User: The target is a bacterial ATPase AAA-type core domain-containing protein: MPNLNSLALSSNVTFFGGGNGLYILDEPEAALSPIKQMAMLTIINELVKKKSQFIIATHSPILMAYPDADIFVIDDDGIMKTPYKKTDNYIITRKFLENPEKMMGYLFE
The starting design is a 90-residue minibinder: SSRRSQIIWVGGLTPVMEASGKEEEFARLLARYVRAETDEEKVDALEEFIELLEKVDDPEAERNAEPFRELLEYLRARVAAERASGGSSR

In silico complex, binder last:
């Protein structure tokens, strides 16, 4: 499995430090399948256990689900620290997946 | 309605940000860093972020700032290399 250092150098990702590094990831999910996003959570968890710091700009409800992270929603009106389950990313994705046919009905009216 | 929000996930810095009472200011600077289109803009945001970290009277804050200073050096070197290679974009 490629390590996060290798991924950090590939695009809009910034890495500094060894095992106590800083990782700044800008929409890292854009090139990743859901299974690969889950694998990224595993790598993030291993690095956080080793005192690494992460700042991730993301819209992925999979990456956002990491339990020990703070989520900030930033818009023109300000910044709001928001619980995962109160984010639009979680709410809309959950509702869509519970009943995709119903959601398609709303979208195509 | 359409939201143009950015979602910033933060791990490893939460205690420092909470202890300062300035979580919103830290998050705003991080968002500015991530949204920046040039290395020069990233340097500006990062300098302000580090200044804010240095104002927190907490030994953990100083240790946590060290990787950001390394990042700042890296970005400054990249900006200098771009200027040395013959110029700004038109």
């Amino acid at each position: 499995m490629p390590n996060l250092n290798s991924l950090a150098l590939s695009s809009n990702v910034t890495f500094f430090g060894g095992g106590n590094g800083l990782y700044i990831l800008d929409e890292p999910e854009a090139a990743l399948s859901p299974i690969k996003q889950m694998a990224m959570l595993t790598i993030i968890n291993e690095l956080v256990k080793k005192k690494s710091q992460f700042i991730i700009a993301t819209h992925s409800p999979i990456l956002m689900a990491y339990p020990d992270a703070d989520i900030f929603v930033i818009d023109d009106d300000g910044i709001m620290k928001t619980p995962y389950k109160k984010t639009d990313n979680y709410i809309i994705t959950r509702k869509f997946l519970e009943n995709p046919e119903k959601m398609m009905g709303y979208l195509f009216e | 309605s359409s939201r143009r929000s950015q979602i910033i996930w933060v791990g490893g810095l939460t205690p420092v940000m909470e202890a300062s009472g300035k979580e919103e200011e830290f998050a705003r600077l991080l968002a500015r860093y991530v949204r920046a289109e040039t290395d020069e803009e990233k340097v500006d945001a990062l300098e302000e972020f580090i200044e804010l970290l240095e104002k927190v009277d907490d030994p953990e804050a100083e240790r946590n700032a060290e990787p950001f200073r390394e990042l700042l050096e890296y970005l400054r070197a990249r900006v200098a290399a771009e200027r040395a290679s013959g110029g700004s974009s038109r």
Where do they meet?

Reply: A binder strand pairs with target strands around I56 and F72, while binder helices cover target F16, L22, I24, I55, I74 and I79. All structures and binding outcomes here are computed, not measured.

User: One candidate changes the binder's E to R at position 24, E to M at position 70 and Y to L at position 74. E24 grazes target I79, E70 grazes F16 and G17, and Y74 rests on F16. How does it rank?

Reply: Below the starting design in predicted binding, with no reliable pose. Losing the ring against target F16 may contribute, but the mutations cannot be separated.

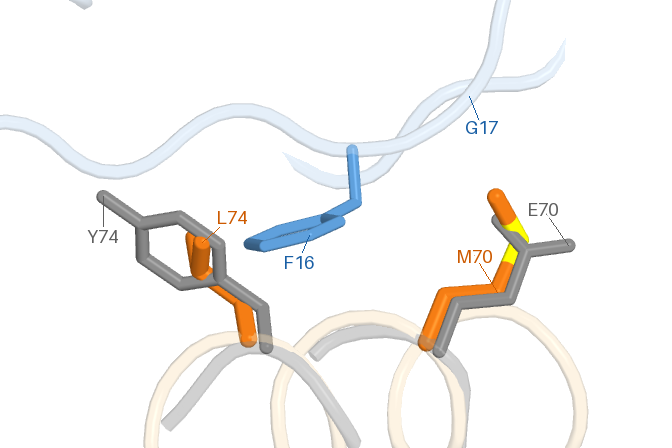
Y to L at position 74 and E to M at position 70, overlaid on the earlier pose near F16 and G17, with old side chains gray, new ones orange and target residues blue. Here and below, any dashes link polar atoms that lie close in one sampled model; the text goes by what most predictions agree on, which may be fewer bonds.

User: Take E to Q at position 23, L to H at position 30 and R to Q at position 35. E23 pairs with target K81 near D70, L30 contacts I55, and R35 brushes I74. What is the effect on affinity?

Reply: Strongly negative, as predicted, and the placement is uncertain. Removing a salt bridge and making a hydrophobic contact polar could both hurt.

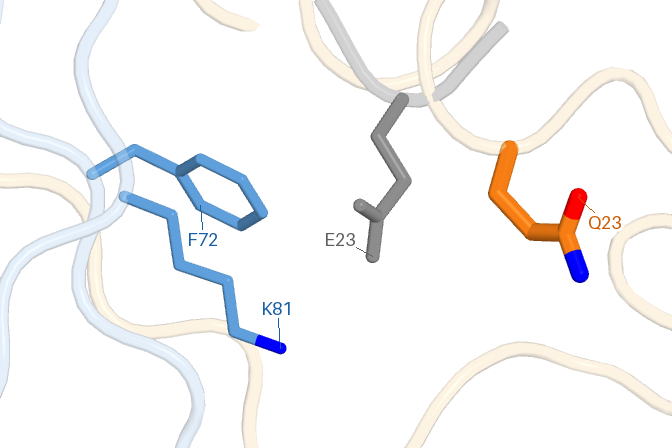
E to Q at position 23, with target F72 and K81.

User: Does A to Y at position 31, which lies against target I74, enhance binding?

Reply: Yes, in the prediction, and this becomes the working design. Y31 keeps that contact, probably covering more of I74. Binder V10 also switches its backbone hydrogen bond from target D70 to F54.

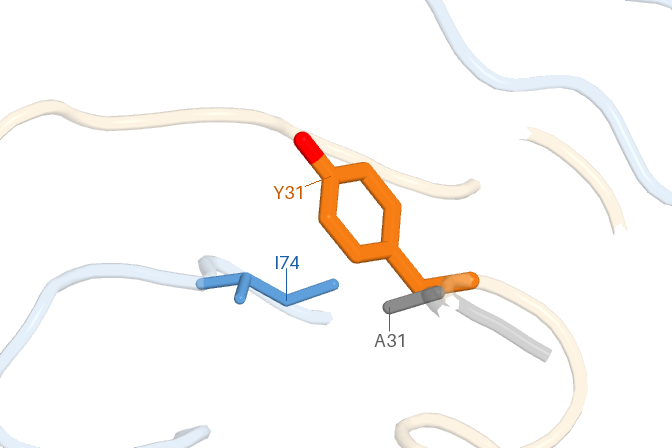
A to Y at position 31, with target I74.

User: How does P to N at position 67 with Y to D at position 74 rank? P67 touches target L22, while Y74 now has no stable contact.

Reply: Below the working design, as modelled. N67 touches target F16, D74 finds no steady partner, and binder N64 loses its hydrogen bond to target Q53. Polar replacements may suit this hydrophobic patch poorly.

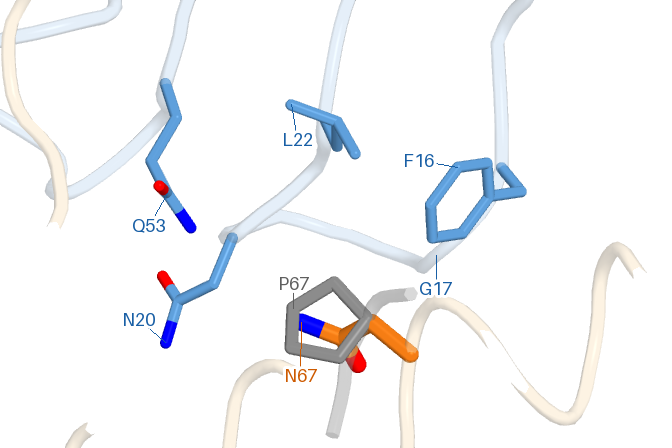
P to N at position 67, with target F16, L22 and Q53.

User: Consider G to N at position 11, R to Q at position 28 and L to R at position 71. G11 skims target S52 and Q53, R28 contacts I79, and L71 skims L22 and I24. What is the effect?

Reply: Negative for predicted affinity. N11 reaches target V48 and the S52 backbone, Q28 keeps I79, and R71 meets target T14. Charge near hydrophobic residues may outweigh the gains.

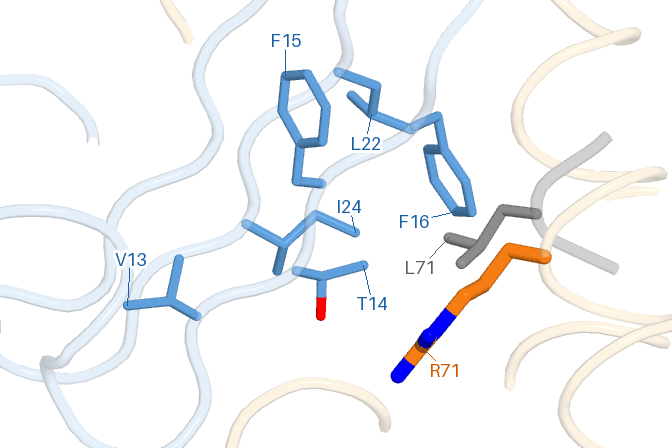
L to R at position 71, with target T14, L22 and I24.

User: Is binding enhanced by Q to N at position 6 with V to M at position 34? Q6 bonds to target T58's backbone and touches M64; V34 touches D26.

Reply: Yes, the prediction improves, and both carry forward. N6 keeps those contacts and adds hydrogen bonds to the target's T58 backbone and N89. M34 spans target I24, D26 and A57. Either could help.

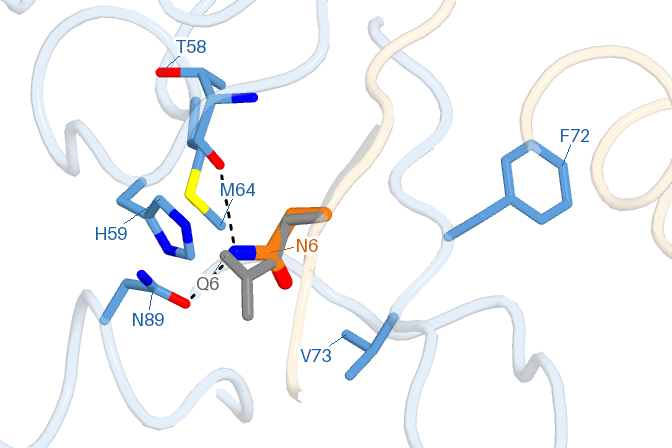
Q to N at position 6, with target T58, M64 and N89.

User: Now S to R at position 2, N to L at position 64 and F to H at position 68. S2 has no steady partner, N64 bonds to target Q53, and F68 covers L22 and I55. Where does this rank?

Reply: Above the working design in predicted binding, so all three stay. R2 brushes target D76, L64 keeps the Q53 bond and adds packing, and H68 contacts L22 while hydrogen-bonding to Q53. Histidine plausibly suits this partly polar edge, though its share is unknown.

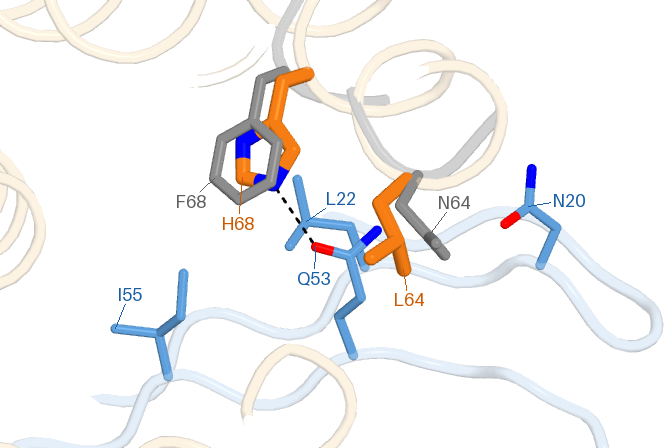
F to H at position 68 and N to L at position 64, with target L22, Q53 and I55.

User: What is the effect of M back to V at position 34, where M34 spans target I24, D26 and A57?

Reply: Sharply negative in the prediction. V34 only grazes target I24 and A57. This isolates the position and suggests that methionine's length fills space valine cannot.

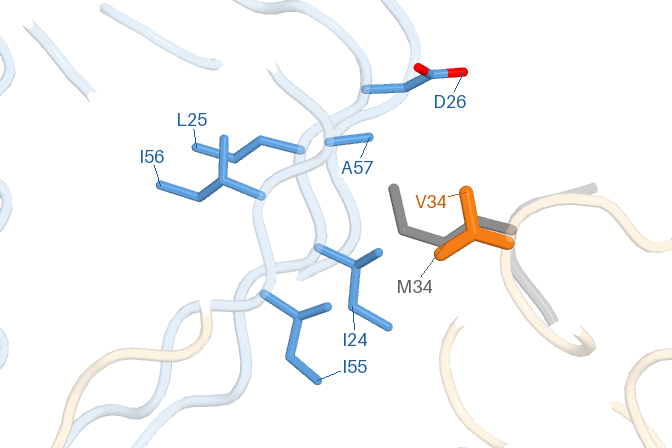
M to V at position 34, with target I24, D26 and A57.

User: Does V to I at position 10 enhance binding? V10 lightly touches target F54 and A69.

Reply: No, predicted binding is essentially unaltered, and V10 stays. I10 bonds to target D70's backbone and contacts F72, with no evident net benefit.

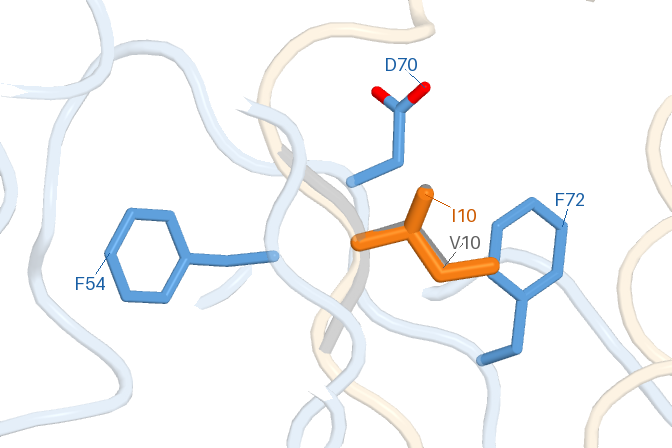
V to I at position 10, with target F54, D70 and F72.

User: How does T to P at position 14 rank? Binder T14 sits against target D70.

Reply: Far below the working design, as computed. P14 still touches target D70, so contacts explain little. Proline may distort the loop, and it lacks threonine's hydrogen-bond donors.

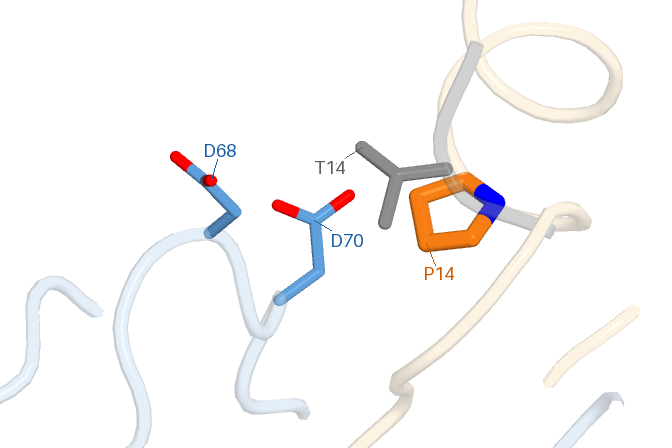
T to P at position 14, with target D68 and D70.

User: What is the effect of N to T at position 6 with G to H at position 12? In this model, N6 grazes target H59, F72 and V73, and G12 grazes Q53.

Reply: The expected effect on affinity is negative. T6 engages target T58 and M64, and H12 reaches V48 and K51, but binder E24 loses target I79. Replacing a flexible loop glycine may introduce strain.

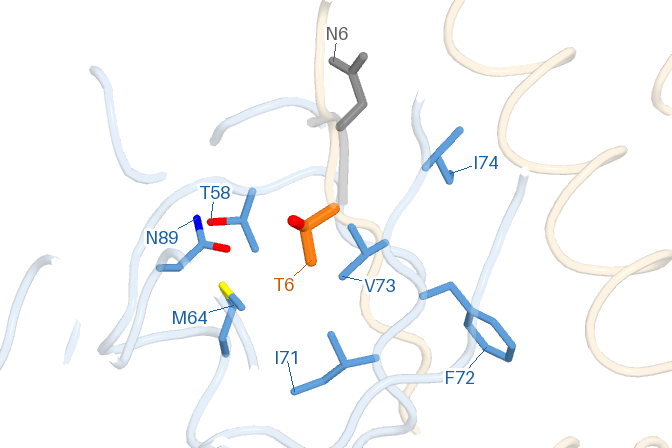
N to T at position 6, with target T58, M64 and N89.

User: Is binding enhanced by I to R at position 7 with E to R at position 70? I7 skims target I56, A57, I71 and F72; E70 rests on F16.

Reply: No, it is predicted to diminish. R7 bonds to target T58 and N89 and touches V73, while R70 keeps F16 and bonds to G17. These new bonds may not repay placing charge in a largely hydrophobic strand.

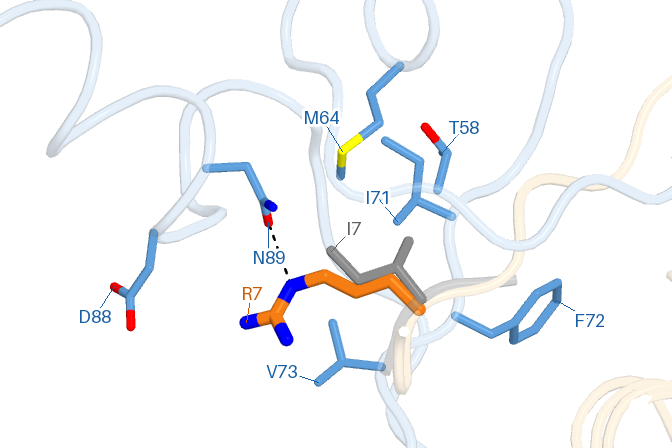
I to R at position 7, with target T58, V73 and N89.

User: Take R to P at position 35, P to A at position 67 and E to D at position 70. R35 brushes target D26, P67 contacts N20 and L22, and E70 contacts F16. How does it rank?

Reply: Far below the working design in the prediction, without a dependable pose. Proline could disrupt the helix, and the other mutations may thin the packing.

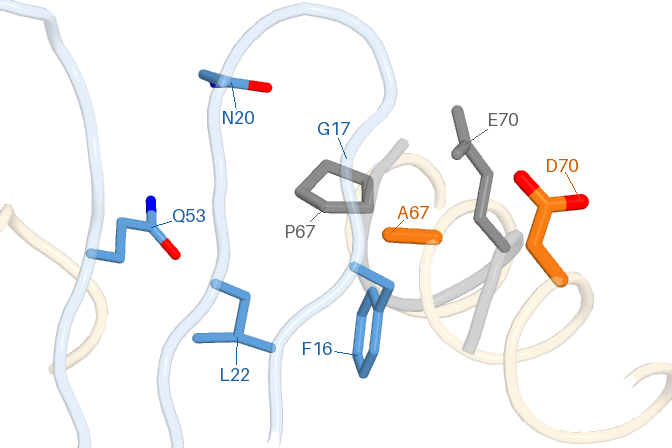
P to A at position 67 and E to D at position 70, with target F16, N20 and L22.

User: What about I to F at position 8, R to K at position 28 and P to S at position 67? I8 grazes target I55, I56, D70 and I71, R28 contacts I79, and P67 contacts N20 and L22.

Reply: The predicted effect on affinity is strongly negative, and the pose is unresolved. A bulky ring might crowd the strand pairing, though any of the three could be responsible.

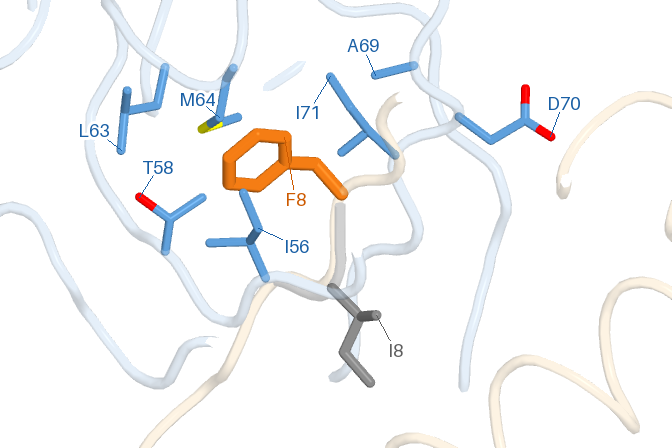
I to F at position 8, overlaid on the earlier pose near target I56, M64 and I71.

User: Does T to I at position 14, beside target D70, enhance binding?

Reply: No, modelled binding diminishes. I14 touches target A69 and D70, but binder E23 and E24 lose packing on target K81 and I79. Like proline, isoleucine lacks a hydroxyl, which may matter beside an aspartate.

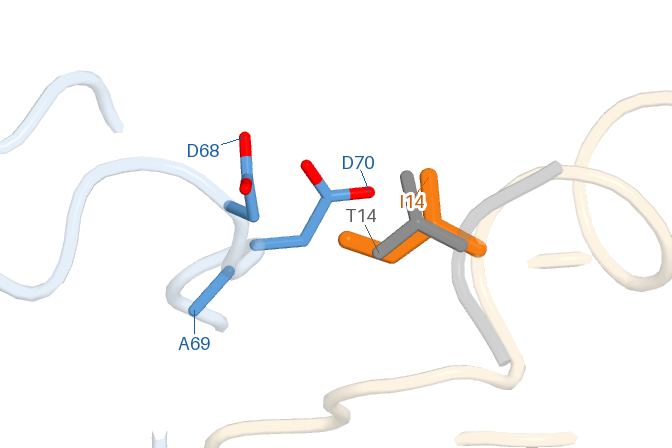
T to I at position 14, with target A69 and D70.

User: Where does R to H at position 35 with H to S at position 68 rank? R35 brushes target D26; H68 touches L22 and bonds to Q53.

Reply: Far lower in predicted binding. H35 has no steady contact, S68 scarcely reaches target L22, and binder positions 64 and 68 both lose their bonds to target Q53. Serine is probably too short, though losing R35 may also count.

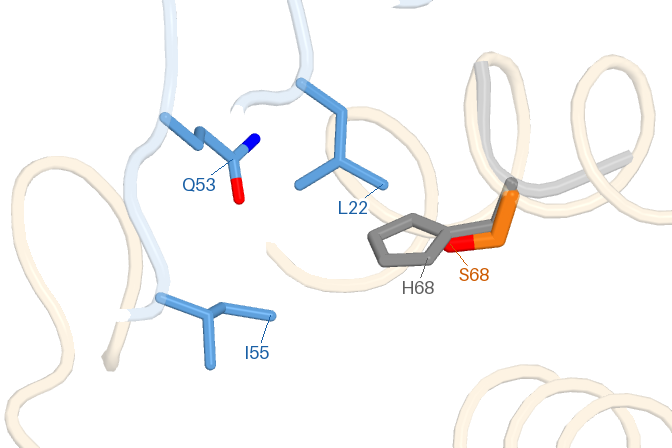
H to S at position 68, with target L22, Q53 and I55.

User: Consider I to H at position 8, E to R at position 18 and E to D at position 23. I8 grazes target I55, I56, D70 and I71. Both glutamates pair with target K81 near D70, and E23 also touches F72. What is the effect?

Reply: Strongly negative for predicted affinity, with no trustworthy pose. Reversing one charge and shortening the other could undo the pairing with target K81, and histidine may fit the strand poorly.

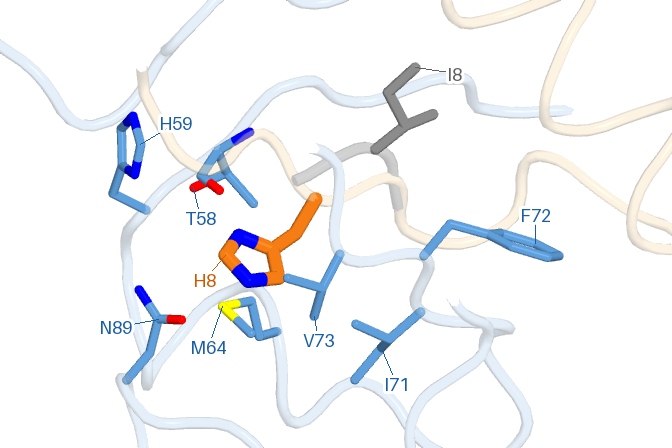
I to H at position 8, with target T58, M64 and I71.

User: Is binding enhanced by S to R at position 5 with V to I at position 10? S5 skims target H59, V73 and I74; V10 skims F54 and A69.

Reply: Yes, as predicted, and both are kept. R5 forms a salt bridge with target E27 and a backbone bond with I74. I10 bonds to target F54's backbone and nestles among I44, F54, Y66 and A69. Since I10 alone changes little, the gain probably needs R5, perhaps helping to seat the strand.

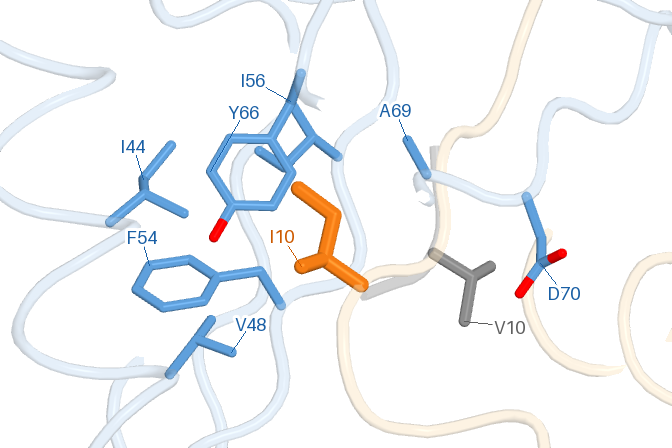
V to I at position 10, with target I44, F54, Y66 and A69.

User: Which design is best overall?

Reply: That last candidate, predicted to bind far better than the start, with a confidently modelled interface: SRRRRNIIWIGGLTPVMEASGKEEEFARLLYRYMRAETDEEKVDALEEFIELLEKVDDPEAERLAEPHRELLEYLRARVAAERASGGSSR

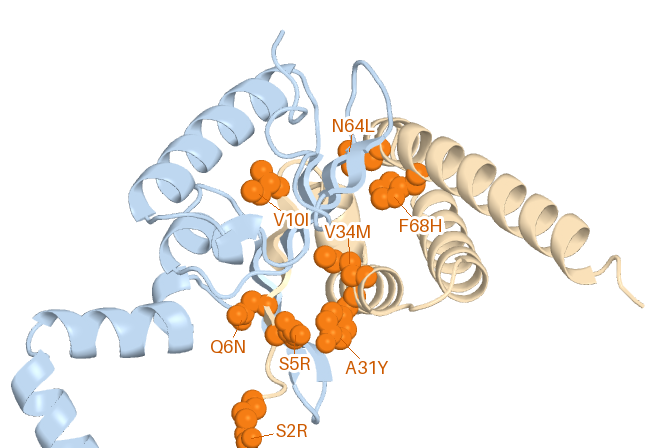
The final complex, with the target pale blue, the binder pale orange and side chains that differ from the start as orange spheres.

User: What does this target want from a binder?

Reply: The predictions favor a strand at binder positions 5 to 10 that pairs with the target's backbone. It carries R5 toward target E27, N6 toward T58 and N89, and hydrophobic residues at 7 to 10, with I10 beside target I44 and F54.

On the helices, the clearest preferences are a large ring at binder position 31 over target I74 and a long hydrophobic chain at 34 reaching target I24 and A57. Evidence from combined mutations also favors binder E18 and E23 near target K81, L30 on I55, and L64, P67 and H68 around L22 and Q53.

The predictions argue against shortening M34 to valine or replacing binder T14 with proline or isoleucine. More tentatively, they disfavor rings at position 8, arginine at 7 or 71, and replacing R35 or P67.